Fitting an antibody to an acidic protein surface

A surface crowded with carboxylates poses an awkward problem: charged groups are comfortable in water, and a binder that covers them must compensate for the water it displaces. The site here, on a DUF4250 domain-containing protein from Verrucomicrobiota, mixed aspartates and glutamates with a few nonpolar side chains and exposed stretches of backbone.

The target sequence was: MKLSNFQSMDPHLLVGLVNTALRNDFEDLEDLVATHDLDKESLEQKLSDAGYAYVASINQFRSAGTSSD

The starting antibody Fv was: VH: EVQLLESGGGLVQPGGSLRLSCAASGFTLSDDVMSWVRQAPGKGLEWVSSIYGKPGTIYYADSVKGRFTISRDNSKNTLYLQMNSLRAEDTAVYYCARRPIRIKKQPNQEPVWGQGTTVTVSS VL: QAVLTQPASLSASPGASASLTCTLRSGISVESDTIYWYQQKPGSPPQYLLRYASDSRKQQGSGVPSRFSGSKDASANAGILLISGLQSEDEADYYCMIWDHGRTVFGGGTKLTVL

Predicted complex (target, then binder):
């Protein structure tokens, strides 16, 4: 898995790769980022800029769509 | 059955060195998070260092960084902690601890601790 | 401020319930973390009890009685270990733990006394 290059990836492809890894391999986002030595805040920001938020209750990033504040 | 057995503790003078070992059985050590956690007499648990699965990312507590080195030998399924420049405050029971990452890929899916090995740093 | 804060001690009667809290410092949301709970008796290593991220993402340790349960109190930014039907063997130290930027972080521990 090539997540170390996440900053250069298309965020819509990235979210699919991250969600697959979370579903199959990792208990939570902390496990994923620590295993791959990723900056958690930078990953979350990149995906947030593309409209995705981590939903801890399901261990997945989801579209933030029309969700109200 | 998942088991962890620490060894290598002992009495050492300040400034000295020790190498701790943790023999693992019942799982593949390189698939999980392996950690050293210590407990000084009468005190709580203090994390020391971890090595994460593959590619083997390593983290240290600030109190030991530069003095301690975590490593593993996958062919022996063994975790190590090299402790240099030991100080009195390093006196503790040292535990080897496992946390599964790939929960669906291993027979045991919960954290396991060894019984500990005692390190005493005293003049 | 410590990353995880636990009360130093708690007492409760046999048969009653104890609610052990593990409060995360501001800047870290309990909703984002899996909270691990460990029990330690004198002279023994810590023993895994359970972990809780949400009702759909939790795990009870092998052999841990169902009277031990985990939850979260989002308004207090805390993980909760509930022990119901307290028995004398529940007298122990209890630690919470999270992962934070690759580091393992323990709370200071709570000494539970069953009187």
């Amino acid at each position: 898995m090539k997540l170390s290059n996440f900053q250069s990836m298309d965020p819509h492809l990235l979210v699919g790769l991250v969600n697959t890894a979370l579903r199959n391999d990792f208990e939570d986002l902390e496990d994923l980022v620590a295993t791959h030595d990723l900056d958690k805040e930078s990953l979350e920001q990149k995906l947030s800029d593309a409209g995705y938020a981590y939903v801890a209750s399901i261990n997945q990033f989801r579209s933030a769509g029309t969700s109200s504040d | 059955e998942v088991q962890l057995l620490e060894s290598g503790g002992g009495l050492v003078q300040p400034g000295g060195s020790l190498r701790l070992s943790c023999a693992a059985s019942g799982f593949t050590l390189s698939d999980d998070v392996m950690s050293w956690v210590r407990q000084a007499p009468g005190k709580g648990l203090e994390w020391v260092s971890s090595i994460y699965g593959k590619p083997g990312t390593i983290y240290y507590a600030d109190s030991v960084k530069g003095r301690f080195t975590i490593s593993r030998d996958n062919s022996k399924n063994t975790l190590y902690l090299q402790m240099n420049s030991l100080r009195a405050e390093d006196t503790a029971v040292y535990y080897c601890a496992r946390r599964p990452i790939r929960i669906k890929k291993q027979p045991n899916q919960e954290p396991v601790w060894g019984q500990g090995t005692t390190v005493t740093v005293s003049s | 401020q410590a990353v995880l804060t636990q009360p130093a001690s708690l007492s409760a009667s046999p048969g009653a319930s104890a609610s052990l809290t593990c409060t995360l410092r501001s800047g870290i949301s309990v909703e984002s973390d899996t909270i691990y709970w460990y029990q330690q008796k004198p002279g023994s290593p810590p023993q895994y009890l359970l972990r809780y991220a949400s009702d759909s993402r939790k795990q009870q340790g092998s052999g841990v009685p169902s009277r031990f349960s985990g939850s979260k109190d989002a308004s207090a930014n805390a993980g909760i270990l509930l022990i119901s039907g307290l028995q004398s063997e529940d007298e122990a130290d209890y630690y919470c733990m999270i992962w934070d930027h690759g580091r393992t972080v323990f709370g200071g521990g709570t000494k539970l006394t069953v009187l």

All structures and outcomes were computed rather than measured, with each change judged from a prediction of the interface. Residues were numbered sequentially along each chain, without an antibody numbering scheme. Each mutant was made from, and compared with, the best design so far, called the template.

1. Heavy-chain Tyr52Thr replaced a CDR-H2 ring that rested against target Ala34 and Thr35. The replacement was predicted to be neutral, and the template stayed. The binder shifted, with heavy-chain Thr52 and Thr57 hydrogen bonding to target Asp37 and heavy-chain Arg99 gaining a salt bridge to target Asp28. These gains may have offset the loss of hydrogen bonds to the target backbone at Ala34 and Thr35.

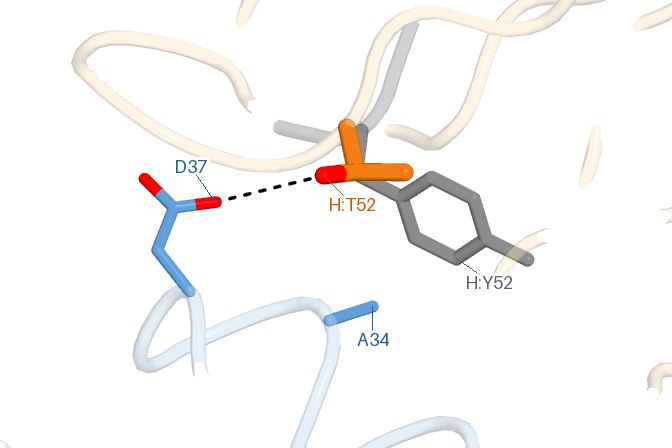
Heavy-chain Tyr52Thr near target Ala34 and Asp37, with the old binder laid onto the new pose, the old side chain gray, the new one orange and target residues blue. Throughout, dashed lines are the polar contacts of just the one model drawn; the description keeps to bonds found in a majority of the models.

2. Light-chain Glu31Ile and His101Phe came together. The glutamate only grazed target Ala56, whereas the histidine lay against target Glu41, hydrogen bonded to it, and bonded through its own backbone to target Glu30. Predicted affinity was lower. No reliable pose emerged, so new contacts could not be read. Phenylalanine's lack of a side-chain hydrogen bond donor was a possible cause, though neither replacement was tested alone.

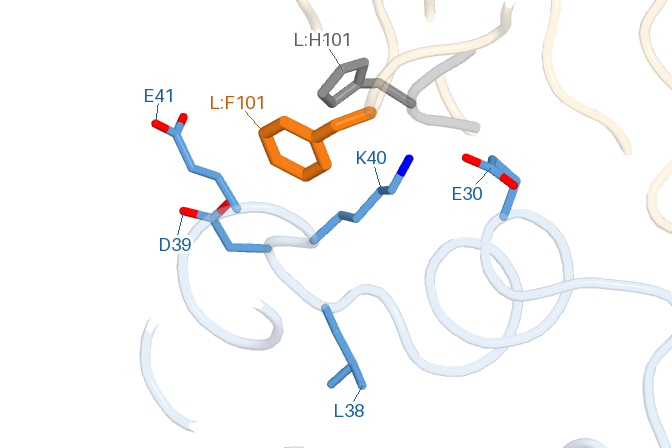
Light-chain His101Phe with target Glu30, Asp39 and Glu41.

3. Light-chain Asp33Asn removed a CDR-L1 negative charge close to target Glu30. Predicted affinity was essentially unchanged, and the mutant was set aside. The asparagine had no lasting contact, while heavy-chain Arg102 gained packing and a backbone hydrogen bond with target Asp25. Relieving this one repulsion apparently did little.

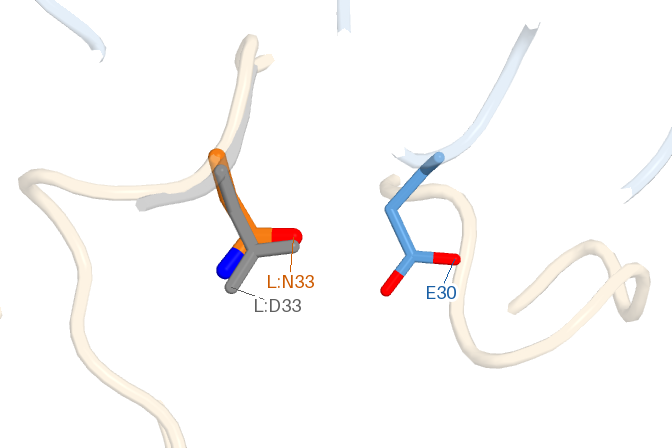
Light-chain Asp33Asn with target Glu30.

4. Heavy-chain Ile101Leu and Arg102Lys altered neighbours in CDR-H3, where the isoleucine leaned on target Phe26 and the arginine brushed target Asp25. The pair was predicted to be beneficial, and this mutant became the template. Leucine reached target Asp31 as well as Phe26, lysine remained peripheral, and light-chain Tyr36 lost its hydrogen bond to target Glu27. Leucine's different branching may have fitted the surface better, but the two contributions could not be separated.

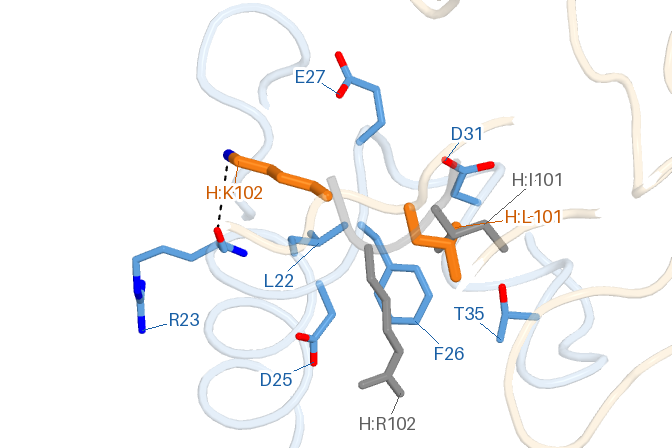
Heavy-chain Ile101Leu and Arg102Lys with target Asp25, Phe26, Glu27 and Asp31.

5. Light-chain Arg57Asn shortened a CDR-L2 side chain that hydrogen bonded to the target backbone at Glu27 and Ala56 and lay along target Ser57, Ile58 and Asn59. Predicted affinity was far lower, and the binder could not be placed with confidence. Asparagine probably lacked the reach to join these two stretches of the target, and it also gave up a positive charge beside an acidic loop.

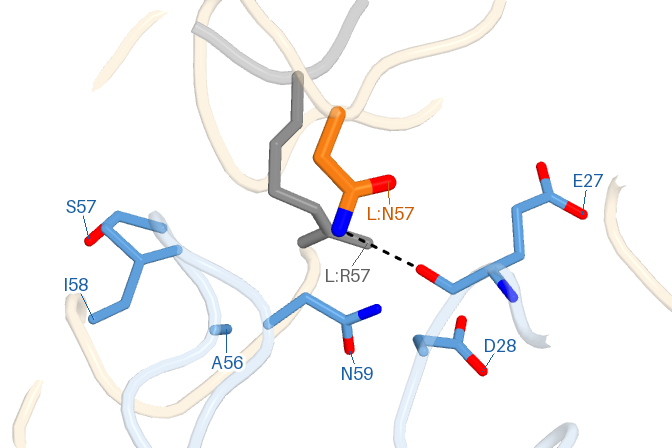
Light-chain Arg57Asn with target Glu27, Asp28 and Ala56 through Asn59.

6. Heavy-chain Ile103Asn changed a CDR-H3 residue that had no persistent target contact in the template. It was predicted to be neutral and was not kept. Asparagine found no steady partner either, although heavy-chain Lys102 settled against target Asn24. The position seemed to contribute little.

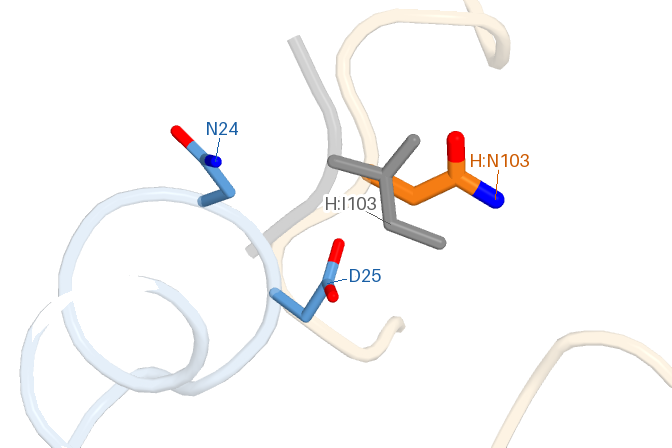
Heavy-chain Ile103Asn with target Asn24 and Asp25.

7. Heavy-chain Arg99Tyr was combined with light-chain Ser54Gln. The arginine formed a salt bridge with target Asp31, and the serine sat against target Ser57, hydrogen bonding to its backbone. The combination was predicted to be strongly deleterious. It gave no trustworthy pose. Loss of the charge pair was a plausible reason, but the longer glutamine could also have interfered.

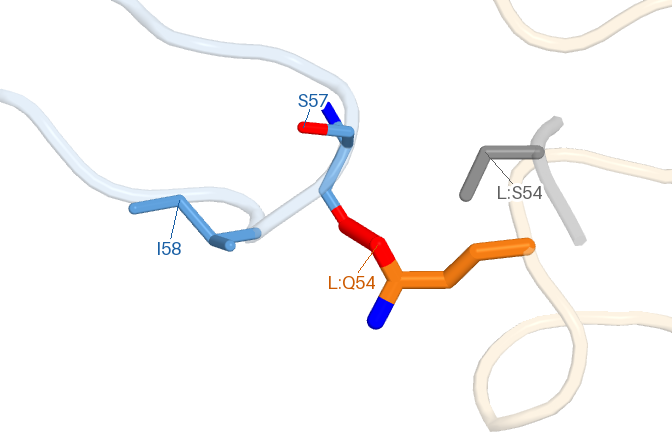
Light-chain Ser54Gln with target Ser57 and Ile58.

8. Light-chain Arg57Gln and Gly102Thr changed the arginine spanning target Glu27 and Ala56, and a CDR-L3 glycine that skimmed target Glu30 and Ala34. This mutant had much lower predicted affinity and an uncertain placement. Glutamine, like asparagine, was probably a poor substitute for arginine's long, charged side chain, though a branched residue in place of glycine might also have strained its loop.

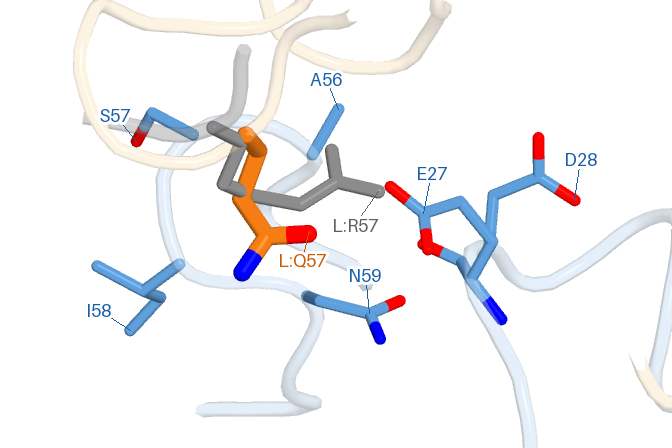
Light-chain Arg57Gln with target Glu27, Asp28 and Ala56 through Asn59.

9. Heavy-chain Pro55Ser accompanied light-chain Arg51Gly. The proline hardly reached target Thr35, while the arginine, a framework residue, lay against target Glu27 in a salt bridge. Predicted affinity came out lower. Serine gained a hydrogen bond to the backbone of target Thr35, but glycine made no stable contact, and light-chain Thr34 lost its bond to target Asp28. The losses along the acidic loop likely outweighed the gain.

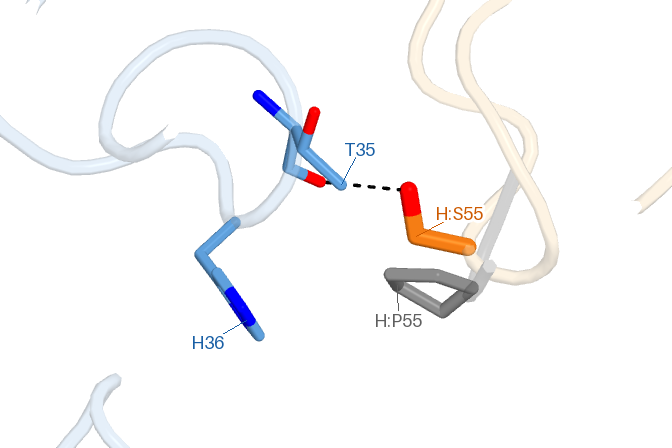
Heavy-chain Pro55Ser with target Thr35 and His36.

10. Heavy-chain Lys54Arg exchanged a CDR-H2 residue in only glancing contact with target Thr35. The prediction was neutral, leaving the template as it was. Arginine stayed just as marginal, consistent with a swap that preserved charge at the rim of the interface.

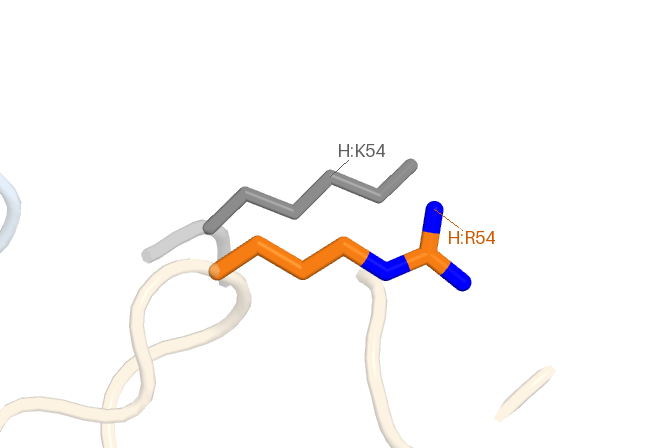
Heavy-chain Lys54Arg, with no target residue close enough to be drawn.

11. Light-chain Ser54His put a ring in place of the serine that touched target Ser57 and bonded to its backbone. Predicted affinity held about level, and serine was retained. Histidine kept the packing without the hydrogen bond, while heavy-chain Leu101 gained a backbone-to-backbone bond with target Glu27. The serine's bond appeared either dispensable or compensated.

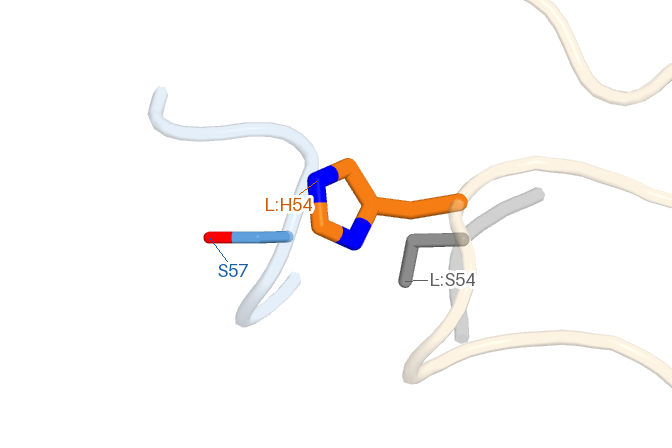
Light-chain Ser54His with target Ser57.

12. Heavy-chain Ile103Gln returned to the CDR-H3 isoleucine that lacked a steady partner. This replacement was predicted to be neutral and was not carried forward. Glutamine nevertheless packed against target Glu27 and hydrogen bonded to it, and light-chain Tyr36 regained its bond to the same glutamate. Perhaps these polar contacts merely repaid the cost of displacing water.

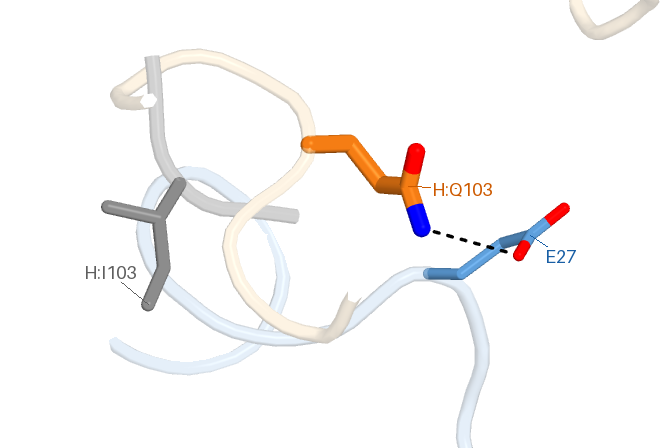
Heavy-chain Ile103Gln with target Glu27, the old binder laid onto the new pose.

13. Heavy-chain Arg99Gln and Leu101Tyr replaced the arginine paired with target Asp31 and the leucine resting on target Phe26 and Asp31. Together they were predicted to be severely deleterious. No dependable pose was found. The missing salt bridge, crowding by the larger ring, or both could have been responsible.

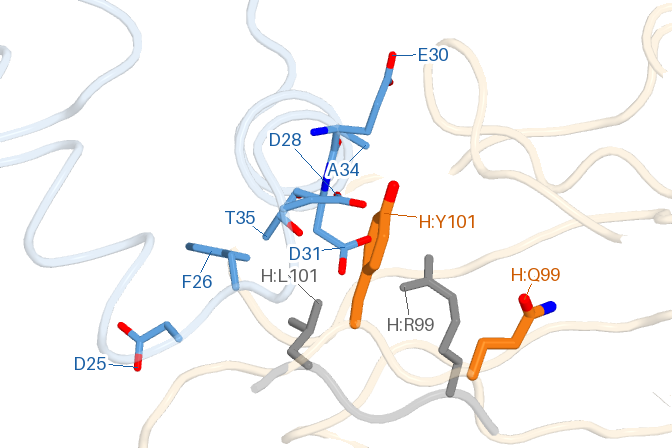
Heavy-chain Arg99Gln and Leu101Tyr near target Phe26, Asp28 and Asp31, with the mutant laid onto the earlier design's pose.

14. Heavy-chain Leu101Asn and light-chain Arg57Lys altered the leucine on target Phe26 and Asp31 and the arginine bonded to the target backbone at Glu27 and Ala56. The result was lower predicted affinity. Asparagine made only faint contacts. Lysine kept the bond to target Glu27 and the packing on Asn59, but lost Ala56, Ser57 and Ile58. Thinner contact at either position could have explained the decline.

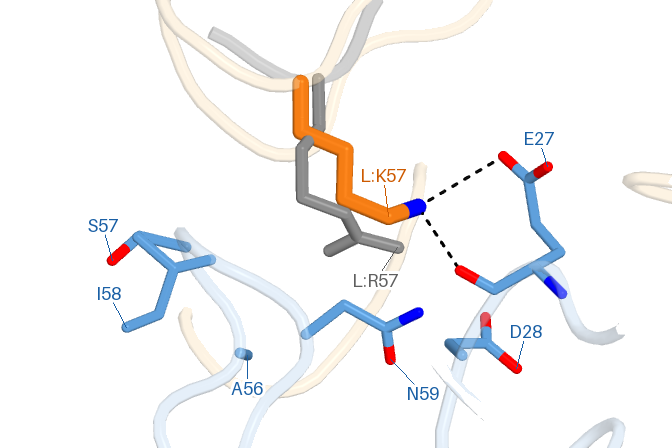
Light-chain Arg57Lys with target Glu27, Asp28 and Ala56 through Asn59.

15. Heavy-chain Thr57Arg was paired with light-chain Arg57Tyr. The threonine bonded to the backbone of target Thr35 and touched target Asp37, while the arginine linked target Glu27 to the stretch from Ala56 to Asn59. The mutant was predicted to be deleterious, and its pose was unresolved. Tyrosine probably could not reproduce arginine's hydrogen bonds, although the added bulk in the heavy chain may have shared the blame.

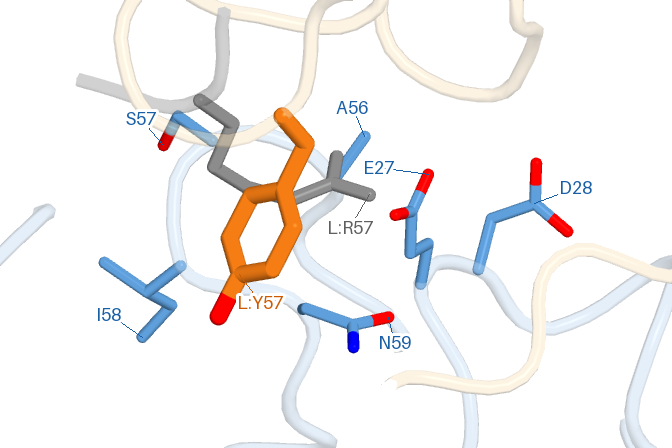
Light-chain Arg57Tyr with target Glu27, Asp28 and Ala56 through Asn59.

16. Light-chain Ser54Asp introduced a carboxylate where serine met target Ser57 and its backbone. Predicted affinity was lower, with no convincing placement of the binder. Since histidine had lost the same hydrogen bond without penalty, the likelier cause was negative charge brought against an already acidic target.

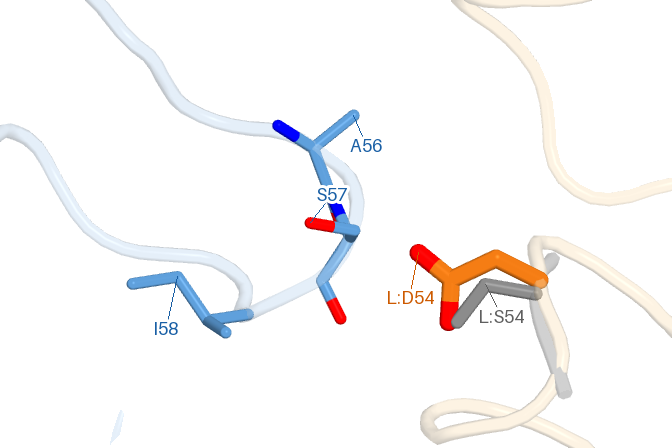
Light-chain Ser54Asp with target Ala56, Ser57 and Ile58, the mutant laid onto the earlier design's pose.

17. Light-chain Asp33Asn and Asp100His replaced two aspartates, each close to target Glu30. Predicted affinity was higher, and both replacements entered the template. The asparagine had no steady contact, the new histidine just brushed target Glu30, and light-chain His101 lost its hydrogen bond to target Glu41. Reduced repulsion was therefore the likely explanation. Asp33Asn alone had been neutral in an earlier template, which pointed to Asp100His or to the two acting jointly.

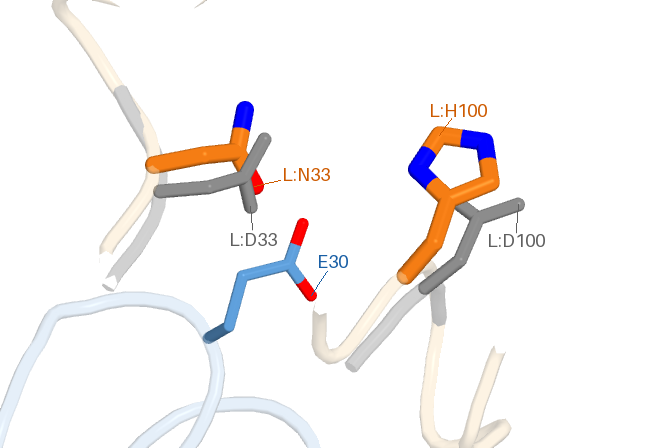
Light-chain Asp33Asn and Asp100His with target Glu30.

18. Light-chain Trp99Val substituted a small branched side chain for a CDR-L3 tryptophan that scarcely met target Glu30. The replacement was predicted to be strongly beneficial, and the mutant became the template. Valine packed against Glu30 despite its smaller size. Removing the bulky indole may have let the loop sit more snugly, though that contact alone hardly explained so large a gain.

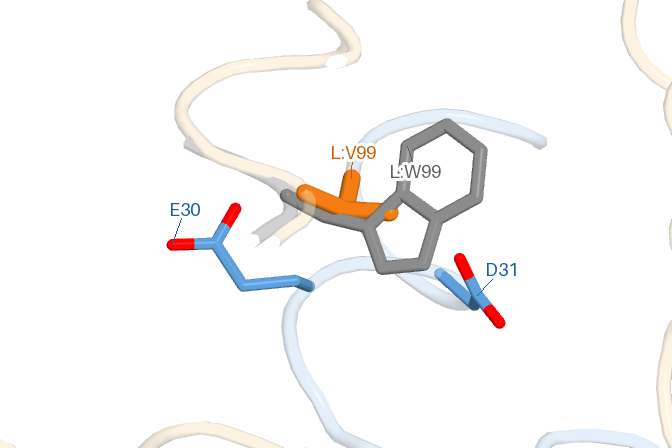
Light-chain Trp99Val with target Glu30 and Asp31.

Mutant 18 was the best design overall, with a confidently modelled interface and far higher predicted affinity than the start. It carried heavy-chain Ile101Leu and Arg102Lys together with light-chain Asp33Asn, Trp99Val and Asp100His.

Its sequence was: VH: EVQLLESGGGLVQPGGSLRLSCAASGFTLSDDVMSWVRQAPGKGLEWVSSIYGKPGTIYYADSVKGRFTISRDNSKNTLYLQMNSLRAEDTAVYYCARRPLKIKKQPNQEPVWGQGTTVTVSS VL: QAVLTQPASLSASPGASASLTCTLRSGISVESNTIYWYQQKPGSPPQYLLRYASDSRKQQGSGVPSRFSGSKDASANAGILLISGLQSEDEADYYCMIVHHGRTVFGGGTKLTVL

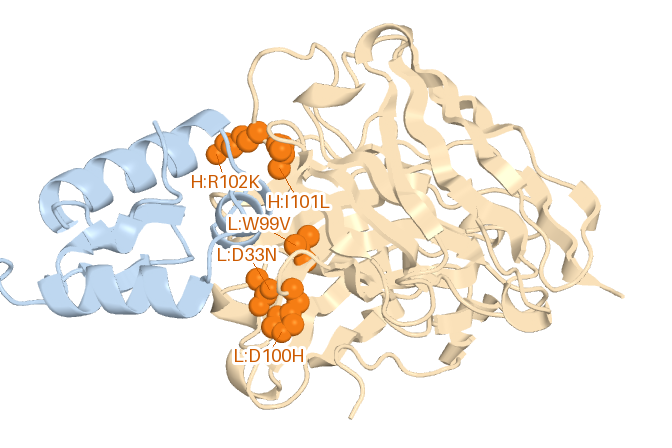
The whole final complex, with the target pale blue, the binder pale orange and side chains that differ from the start as orange spheres.

The predictions favored arginines positioned along the target's acidic stretch. The clearest case was light-chain Arg57, which tied target Glu27 to the segment from Ala56 to Asn59, and every mutant lacking it had lower predicted affinity. Heavy-chain Arg99 facing target Asp31 and light-chain Arg51 facing target Glu27 also appeared worth keeping, though they were changed only in double mutants.

Around these anchors, the predictions favored moderate aliphatic side chains: light-chain Val99 against target Glu30 and, less certainly, heavy-chain Leu101 against target Phe26 and Asp31. Its neighbour, heavy-chain Lys102, ended up lying along target Asp25 to Glu27. Heavy-chain Tyr52, Thr57 and Tyr59 covered target Ala34, Thr35 and Asp37, although position 52 also accepted threonine. Extra hydrogen bonding from heavy-chain position 103 brought no evident benefit. The features to avoid, by these predictions, were the pair of light-chain aspartates near target Glu30, an aspartate at light-chain position 54, and a bulky tryptophan at light-chain position 99.